# Substitutions in a nanobody directed at group IID secretory phospholipase A2

A phenylalanine heads a run of three aromatic residues in a loop of the target, human group IID secretory phospholipase A2. The binder is a nanobody (VHH).

Target sequence: GILNLNKMVKQVTGKMPILSYWPYGCHCGLGGRGQPKDATDWCCQTHDCCYDHLKTQGCSIYKDYYRYNFSQGNIHCSDKGSWCEQQLCACDKEVAFCLKRNLDTYQKRLRFYWRPHCRGQTPGC

Starting nanobody: DVQLVESGGGLVQPGGSLRLSCAASGRTDSIIFMGWFRQAPGKEREFIGAIILSGGLTYYALSEKGRFTISRDNSKNTLYLQMNSLRPEDTAVYYCAAIAIDIDEGGQRKDYWGQGTLVTVSS

Predicted structure:
């Protein structure tokens, strides 16, 4: 669920997701429109697509709880949960590491970006 | 929908103080974050600080720590910005903002902005 995502992103990136990522760019904070602003915003667009796919498969994105271990800088999703739980963990793991890989280009000016200025073609999934 | 209305702007001398208010109305139960931004003439919008409603945690831009204080009155759905030791470079239009999450629509983020209130710091 959302608590899983927030905890995992904080563990992997060291940043507080609600302040650092939810208001970021055109696609972070789930959903959005327009061309992603940078690599961090692209991580979020890809994650939105991952969630959209799971929704079409009948998964309860906000209610499903998955288990995982964070050790030695890596995430190990449990293989004992349902298919939805395993896939949700995989979606969240991918965005968490994508955000970490792009910390060096994270732009404070894109935090709390003015969404009406999001322009261009919204990428497909 | 959420409506945000700022008030309390005006002319103030350097070293003075001013308190801005932002009244929220409408579907305020969906708001997870409220905050303040400002935009000086010819500059990009700048984040000042925010409060996370689900725990009251406040977060400030590092440069504004110590002079500005954000607080909230839950009973009136009102966010405040107390500004002290004002300087001419604080002259800007100040905007209240809210971010809401619509769980019923798959967690869609919705952003709301007020009309802005002008603060002029000048001798």
């Amino acid at each position: 669920g959302i608590l899983n995502l927030n905890k995992m992103v904080k563990q992997v990136t060291g940043k507080m997701p609600i302040l650092s990522y939810w208001p970021y760019g055109c696609h972070c904070g789930l959903g959005g429109r327009g061309q992603p602003k940078d690599a961090t915003d692209w991580c979020c667009q890809t994650h939105d697509c991952c969630y959209d796919h799971l929704k079409t498969q009948g998964c309860s994105i906000y209610k499903d709880y998955y288990r995982y271990n964070f050790s030695q800088g890596n995430i190990h999703c449990s293989d004992k949960g349902s298919w939805c739980e395993q896939q949700l963990c995989a979606c969240d793991k991918e965005v968490a590491f994508c955000l970490k890989r792009n910390l060096d280009t994270y732009q404070k000016r894109l935090r709390f970006y003015w969404r009406p200025h999001c322009r261009g073609q919204t990428p497909g999934c | 929908d959420v409506q945000l209305v700022e008030s309390g702007g005006g002319l103030v001398q350097p070293g003075g103080s001013l308190r801005l208010s932002c009244a929220a109305s409408g579907r305020t139960d969906s708001i997870i974050f409220m905050g303040w931004f400002r935009q000086a003439p010819g500059k990009e919008r700048e984040f000042i600080g925010a409060i996370i409603l689900s725990g009251g945690l406040t977060y400030y831009a590092l440069s504004e720590k110590g002079r500005f204080t954000i607080s909230r009155d839950n009973s009136k759905n009102t966010l405040y910005l107390q500004m002290n030791s004002l300087r001419p470079e604080d002259t800007a239009v100040y905007y209240c903002a809210a971010i809401a999450i619509d769980i019923d629509e798959g967690g869609q983020r919705k952003d709301y902005w007020g009309q802005g209130t002008l603060v002029t710091v000048s001798s």

All structures and outcomes here are computed predictions, and none has been tested by experiment. Residues are numbered sequentially along each chain, not by an antibody scheme. Each step modifies the running best, initially the starting nanobody, which cannot be placed reliably on the target.

Step 1. L57V/Y59M/G107Y is predicted to be neutral. In CDR2, Met59 rests against target Leu19 and Phe112, while Val57 finds no consistent partner. In CDR3, Tyr107 meets target Tyr62. These plausible hydrophobic contacts bring no overall gain, so the starting sequence stays.

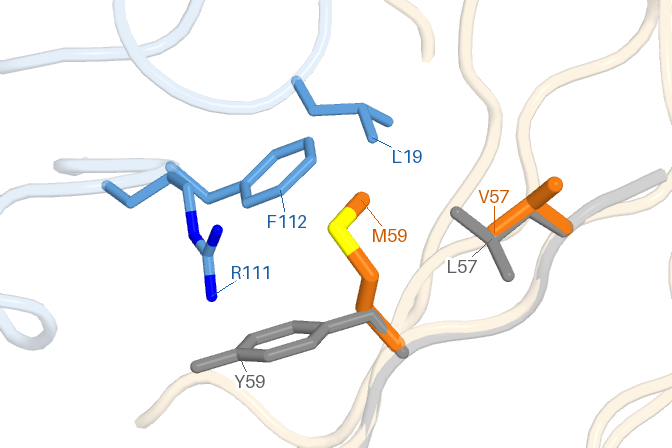
Y59M and L57V are shown near target Leu19, Arg111 and Phe112, with the old binder overlaid on the new pose, old side chains gray, new ones orange and target residues blue. Only one of the repeated predictions is pictured each time, with dashes for its possible hydrogen bonds; the text counts only contacts that most of the models share.

Step 2. D111E is predicted to be deleterious. This CDR3 substitution keeps the negative charge and lengthens the side chain by one methylene. Neither version has a reliable pose, so contacts cannot explain the loss, and Asp111 is retained.

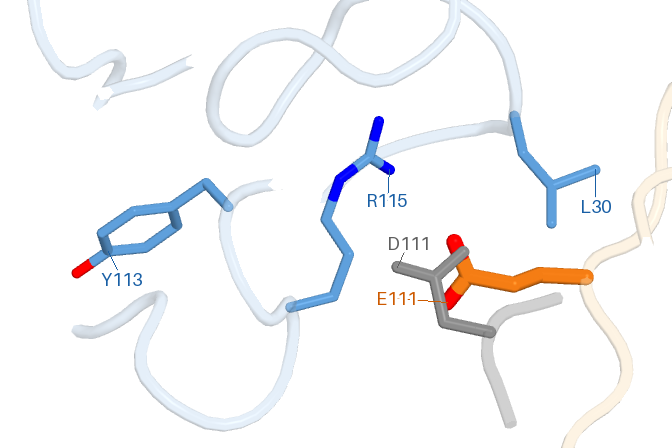
D111E is shown with target Leu30, Tyr113 and Arg115.

Step 3. For D104R, the predicted effect is neutral. Reversing this CDR3 charge leaves the nanobody's placement as uncertain as before, and the substitution is not kept.

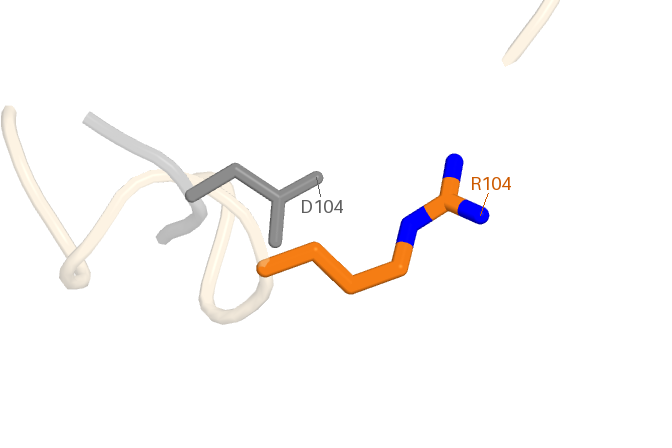
D104R is shown with no target residue near enough to draw.

Step 4. Y59M/R109Y/D111Q is predicted to be deleterious and is discarded. It removes an aromatic ring from CDR2 and two charges from CDR3. Without a dependable pose, the cause remains open.

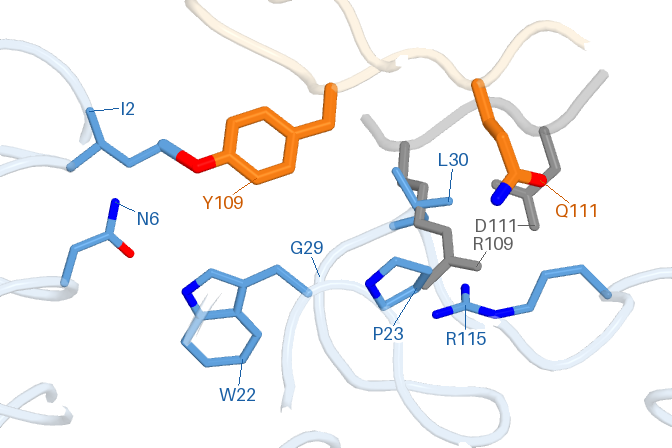
R109Y and D111Q appear among target residues including Trp22, Pro23, Leu30 and Arg115.

Step 5. The prediction for I52F/Y59D/G106M/R109I is deleterious. CDR2 gains an acid, while CDR3 trades a flexible glycine and an arginine for hydrophobic residues. No clear binding mode emerges to explain the result, and the starting sequence remains the running best.

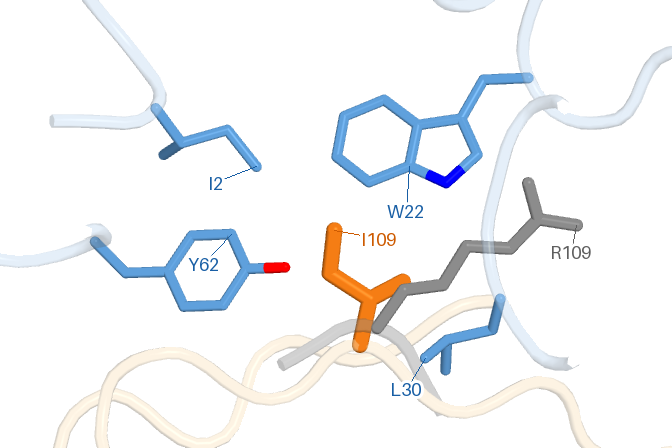
R109I is shown near target Ile2, Trp22, Leu30 and Tyr62, with the old binder overlaid on the new pose.

Step 6. I101F is predicted to be beneficial. The nanobody now takes a defined position, with Phe101 of CDR3 against target Trp22 and Leu30. A flat ring probably covers this hydrophobic surface better than branched isoleucine does. Because the substitution is made alone, the gain can be assigned to it, and Phe101 is carried forward.

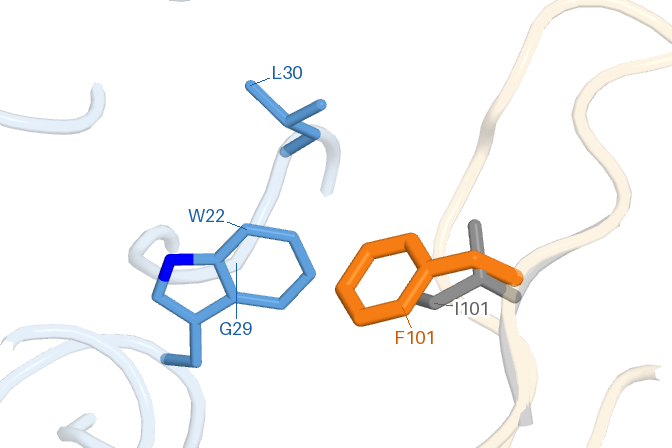
I101F is shown with target Trp22, Gly29 and Leu30.

Step 7. F33I/Y59D/I99A/F101M is predicted to be deleterious. In the running best, Phe33 of CDR1 touches target Ile18 and Phe112, and binder Tyr59 lies against target Arg111 and Phe112, hydrogen bonding to the arginine. Binder Ile99 meets target Pro23, and binder Phe101 covers target Trp22 and Leu30. The variant loses its defined pose and is dropped. Removing three rings and shortening an isoleucine plausibly strips away too much contact surface, though the individual costs cannot be separated.

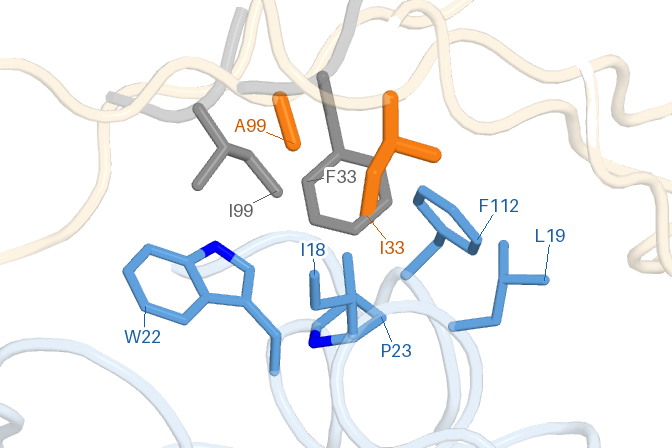
F33I and I99A are shown with target Ile18, Leu19, Trp22, Pro23 and Phe112.

Step 8. L53V is neutral in the prediction. Neither side chain at this CDR2 position holds a contact with the target, which may explain the tolerance. Elsewhere, binder Phe33 gains target Leu19 and binder Arg109 gains target Trp22, while binder Phe101 loses target Leu30. Leu53 stays.

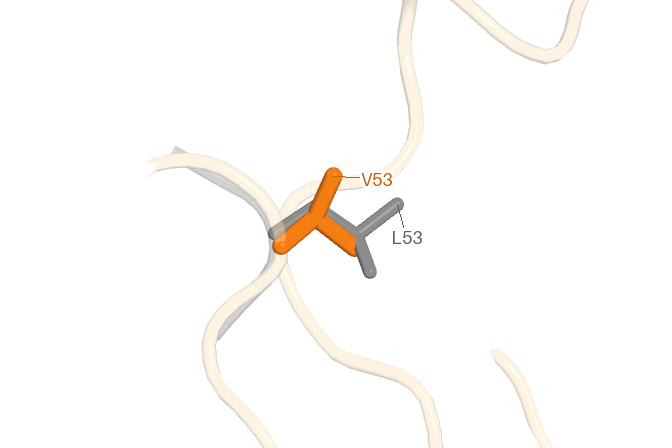
L53V is shown without target residues, as none lies close by.

Step 9. A50M/I103E/E105W is predicted to be strongly deleterious. Beforehand, Ala50 of CDR2 sits against target Phe112, Ile103 of CDR3 grazes target Tyr62, and binder Glu105 has no regular partner. Afterward, the nanobody cannot be placed reliably. These modest contacts do not reveal which substitution is costly, and the set is rejected.

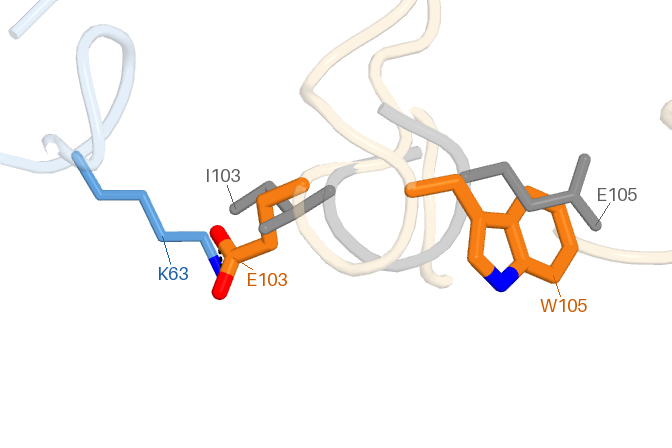
I103E and E105W are shown near target Lys63, with the old binder overlaid on the new pose.

Step 10. I103E/Q108R has a strongly deleterious predicted effect and is not kept. Binder Ile103 and Gln108 only brush target Tyr62 and Leu30, respectively, yet the pose becomes uncertain when both are replaced with charged residues. Glu103 is shared with step 9 and is a natural suspect, but neither step tests it alone.

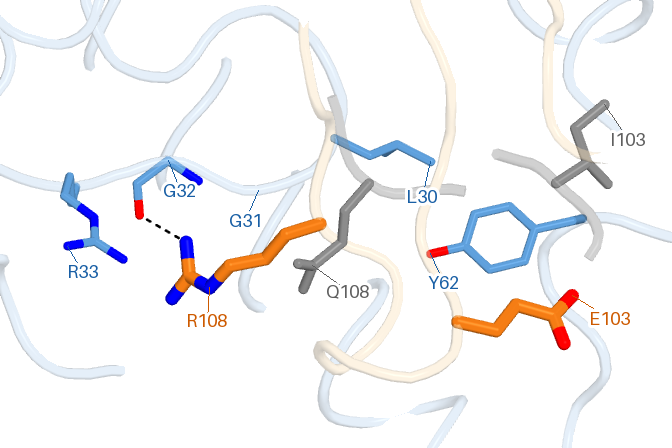
Q108R and I103E appear with target residues including Leu30, Arg33 and Tyr62.

Step 11. F33V/G107M is predicted to be strongly deleterious. Valine removes the ring that contacts target Ile18 and Phe112. Methionine adds bulk where binder Gly107 skims target Leu30 and Tyr62, and it may restrict the CDR3 backbone. Either change could account for the loss of a defined pose, and neither is adopted.

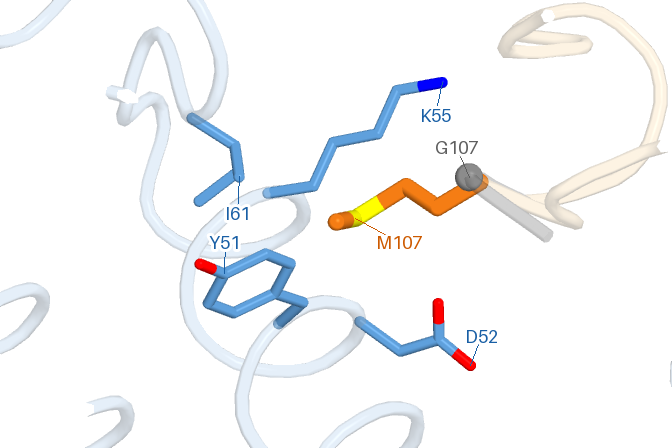
G107M is shown near target Tyr51, Asp52, Lys55 and Ile61, with the old binder overlaid on the new pose.

Step 12. I52L is predicted to be neutral. Ile52 of CDR2 touches target Ile18 and Leu19, whereas leucine reaches only Ile18. Other contacts shift in both directions: for example, binder Asp102 gains a backbone hydrogen bond to target Tyr62, while framework Phe37 loses target Phe112. The changes appear to balance, and the running best stands.

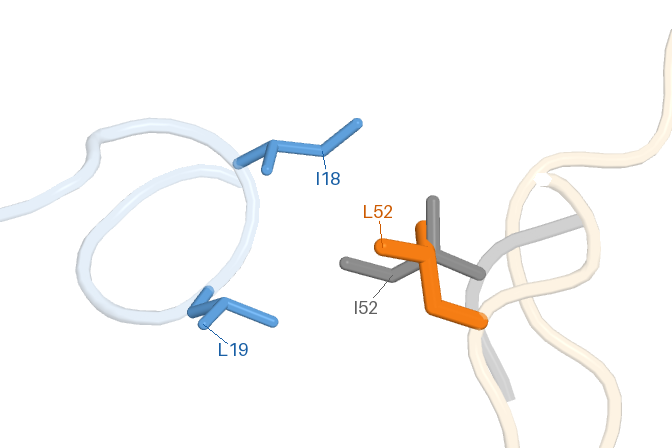
I52L is shown with target Ile18 and Leu19.

Step 13. For E105W/Q108R, the prediction is beneficial. Trp105, like the glutamate it replaces, has no persistent target contact at this stage. Binder position 108 exchanges a glancing contact with target Leu30 for a salt bridge to target Asp52, although the arginine also approaches the like charge of target Lys55. Binder Arg109 moves its hydrogen bond from the backbone of target Cys28 to that of Pro23. The salt bridge may contribute, but its effect is not isolated. Both substitutions enter the running best.

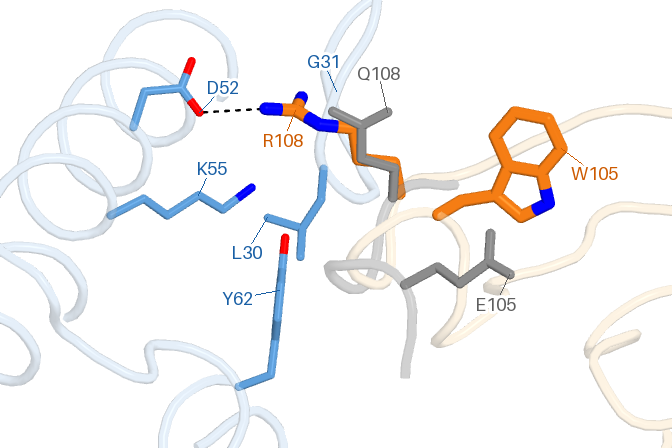
Q108R and E105W are shown with target Leu30, Gly31, Asp52, Lys55 and Tyr62.

Step 14. A50M/I52S/L57S/K110S is predicted to be beneficial and is carried forward. Met50 keeps alanine's contact with target Phe112 and offers the ring a longer, polarizable side chain. Ser52 only grazes target Leu19, where isoleucine makes fuller contact, and binder positions 57 and 110 have no steady partner before or after. Binder Phe33 shifts from target Ile18 and Trp22 to Leu19, binder Phe101 reaches target Ile18, and binder Asp102 hydrogen bonds to target Tyr62. The gain may reflect a resettling of the whole hydrophobic patch.

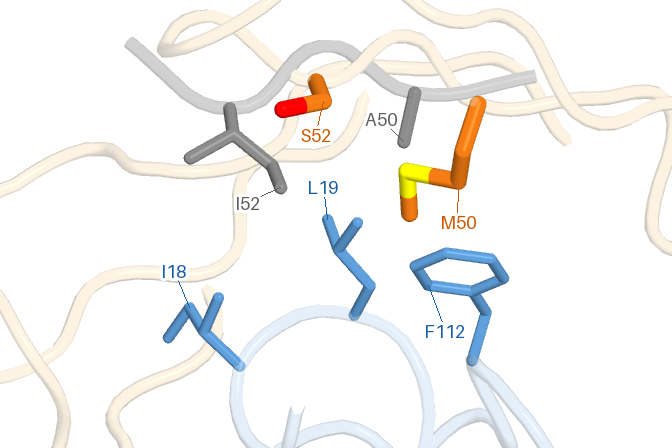
A50M and I52S are shown with target Ile18, Leu19 and Phe112.

Step 15. I32K/I103E/D104R is predicted to be beneficial and is kept. In CDR1, Lys32 gives up isoleucine's contact with target Ile18. Binder Glu103 preserves the contact with target Tyr62 and adds target Ile2, while binder position 104 still has no stable partner. Binder Arg108 gains a backbone hydrogen bond to target Tyr62, and binder Arg109 meets target Gly29. Glu103 is thus acceptable here despite steps 9 and 10, which suggests that its effect depends on the surrounding sequence.

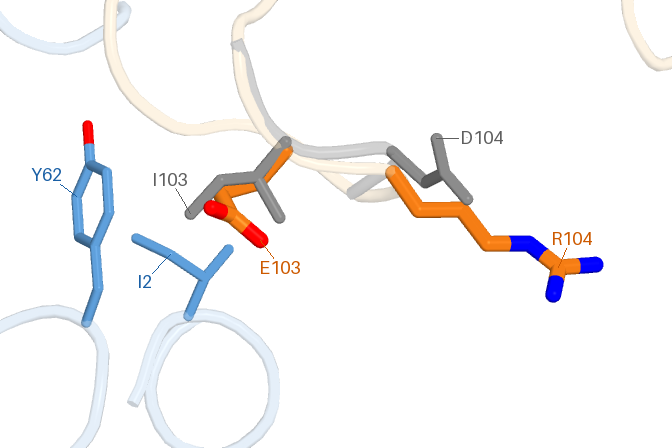
I103E and D104R are shown with target Ile2 and Tyr62.

The design from step 15 is the best overall and is predicted to be far better than the start, with moderate confidence in its interface. It carries I32K/A50M/I52S/L57S/I101F/I103E/D104R/E105W/Q108R/K110S.

Final sequence: DVQLVESGGGLVQPGGSLRLSCAASGRTDSIKFMGWFRQAPGKEREFIGMISLSGGSTYYALSEKGRFTISRDNSKNTLYLQMNSLRPEDTAVYYCAAIAFDERWGGRRSDYWGQGTLVTVSS

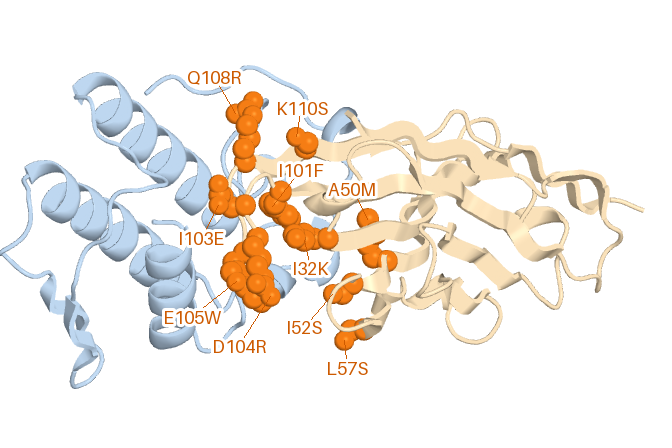
The final complex is shown with the target pale blue, the binder pale orange and side chains that differ from the start as orange spheres.

The predictions favor a broad hydrophobic face on the binder. Target Phe112 is surrounded by binder Phe33, Phe47, Met50, Tyr59 and Ile99, and target Trp114 meets framework Phe37, Arg45 and Trp113. The best-supported single choice is an aromatic ring at binder position 101, which in the final model lies against target Ile18 and Trp22.

The rest of CDR3 combines packing with hydrogen bonds. Binder Asp102, Glu103 and Arg108 gather around target Tyr62, and binder Gly107 and Arg109 pair backbone to backbone with target Leu30. Binder Trp105 ends up against target Leu3, with backbone hydrogen bonds to target Asn6 and Trp22. The salt bridge of step 13 is absent from the final model, so it does not appear essential.

The predictions tolerate polar side chains at binder positions 32, 52, 57, 104 and 110. They disfavor combinations that replace Phe33 with a smaller aliphatic residue, whether alongside further loss of rings or added bulk at Gly107. For substitutions at binder positions 50, 103, 105 and 108, which occur in both beneficial and deleterious sets, they favor Met, Glu, Trp and Arg as parts of the final combination.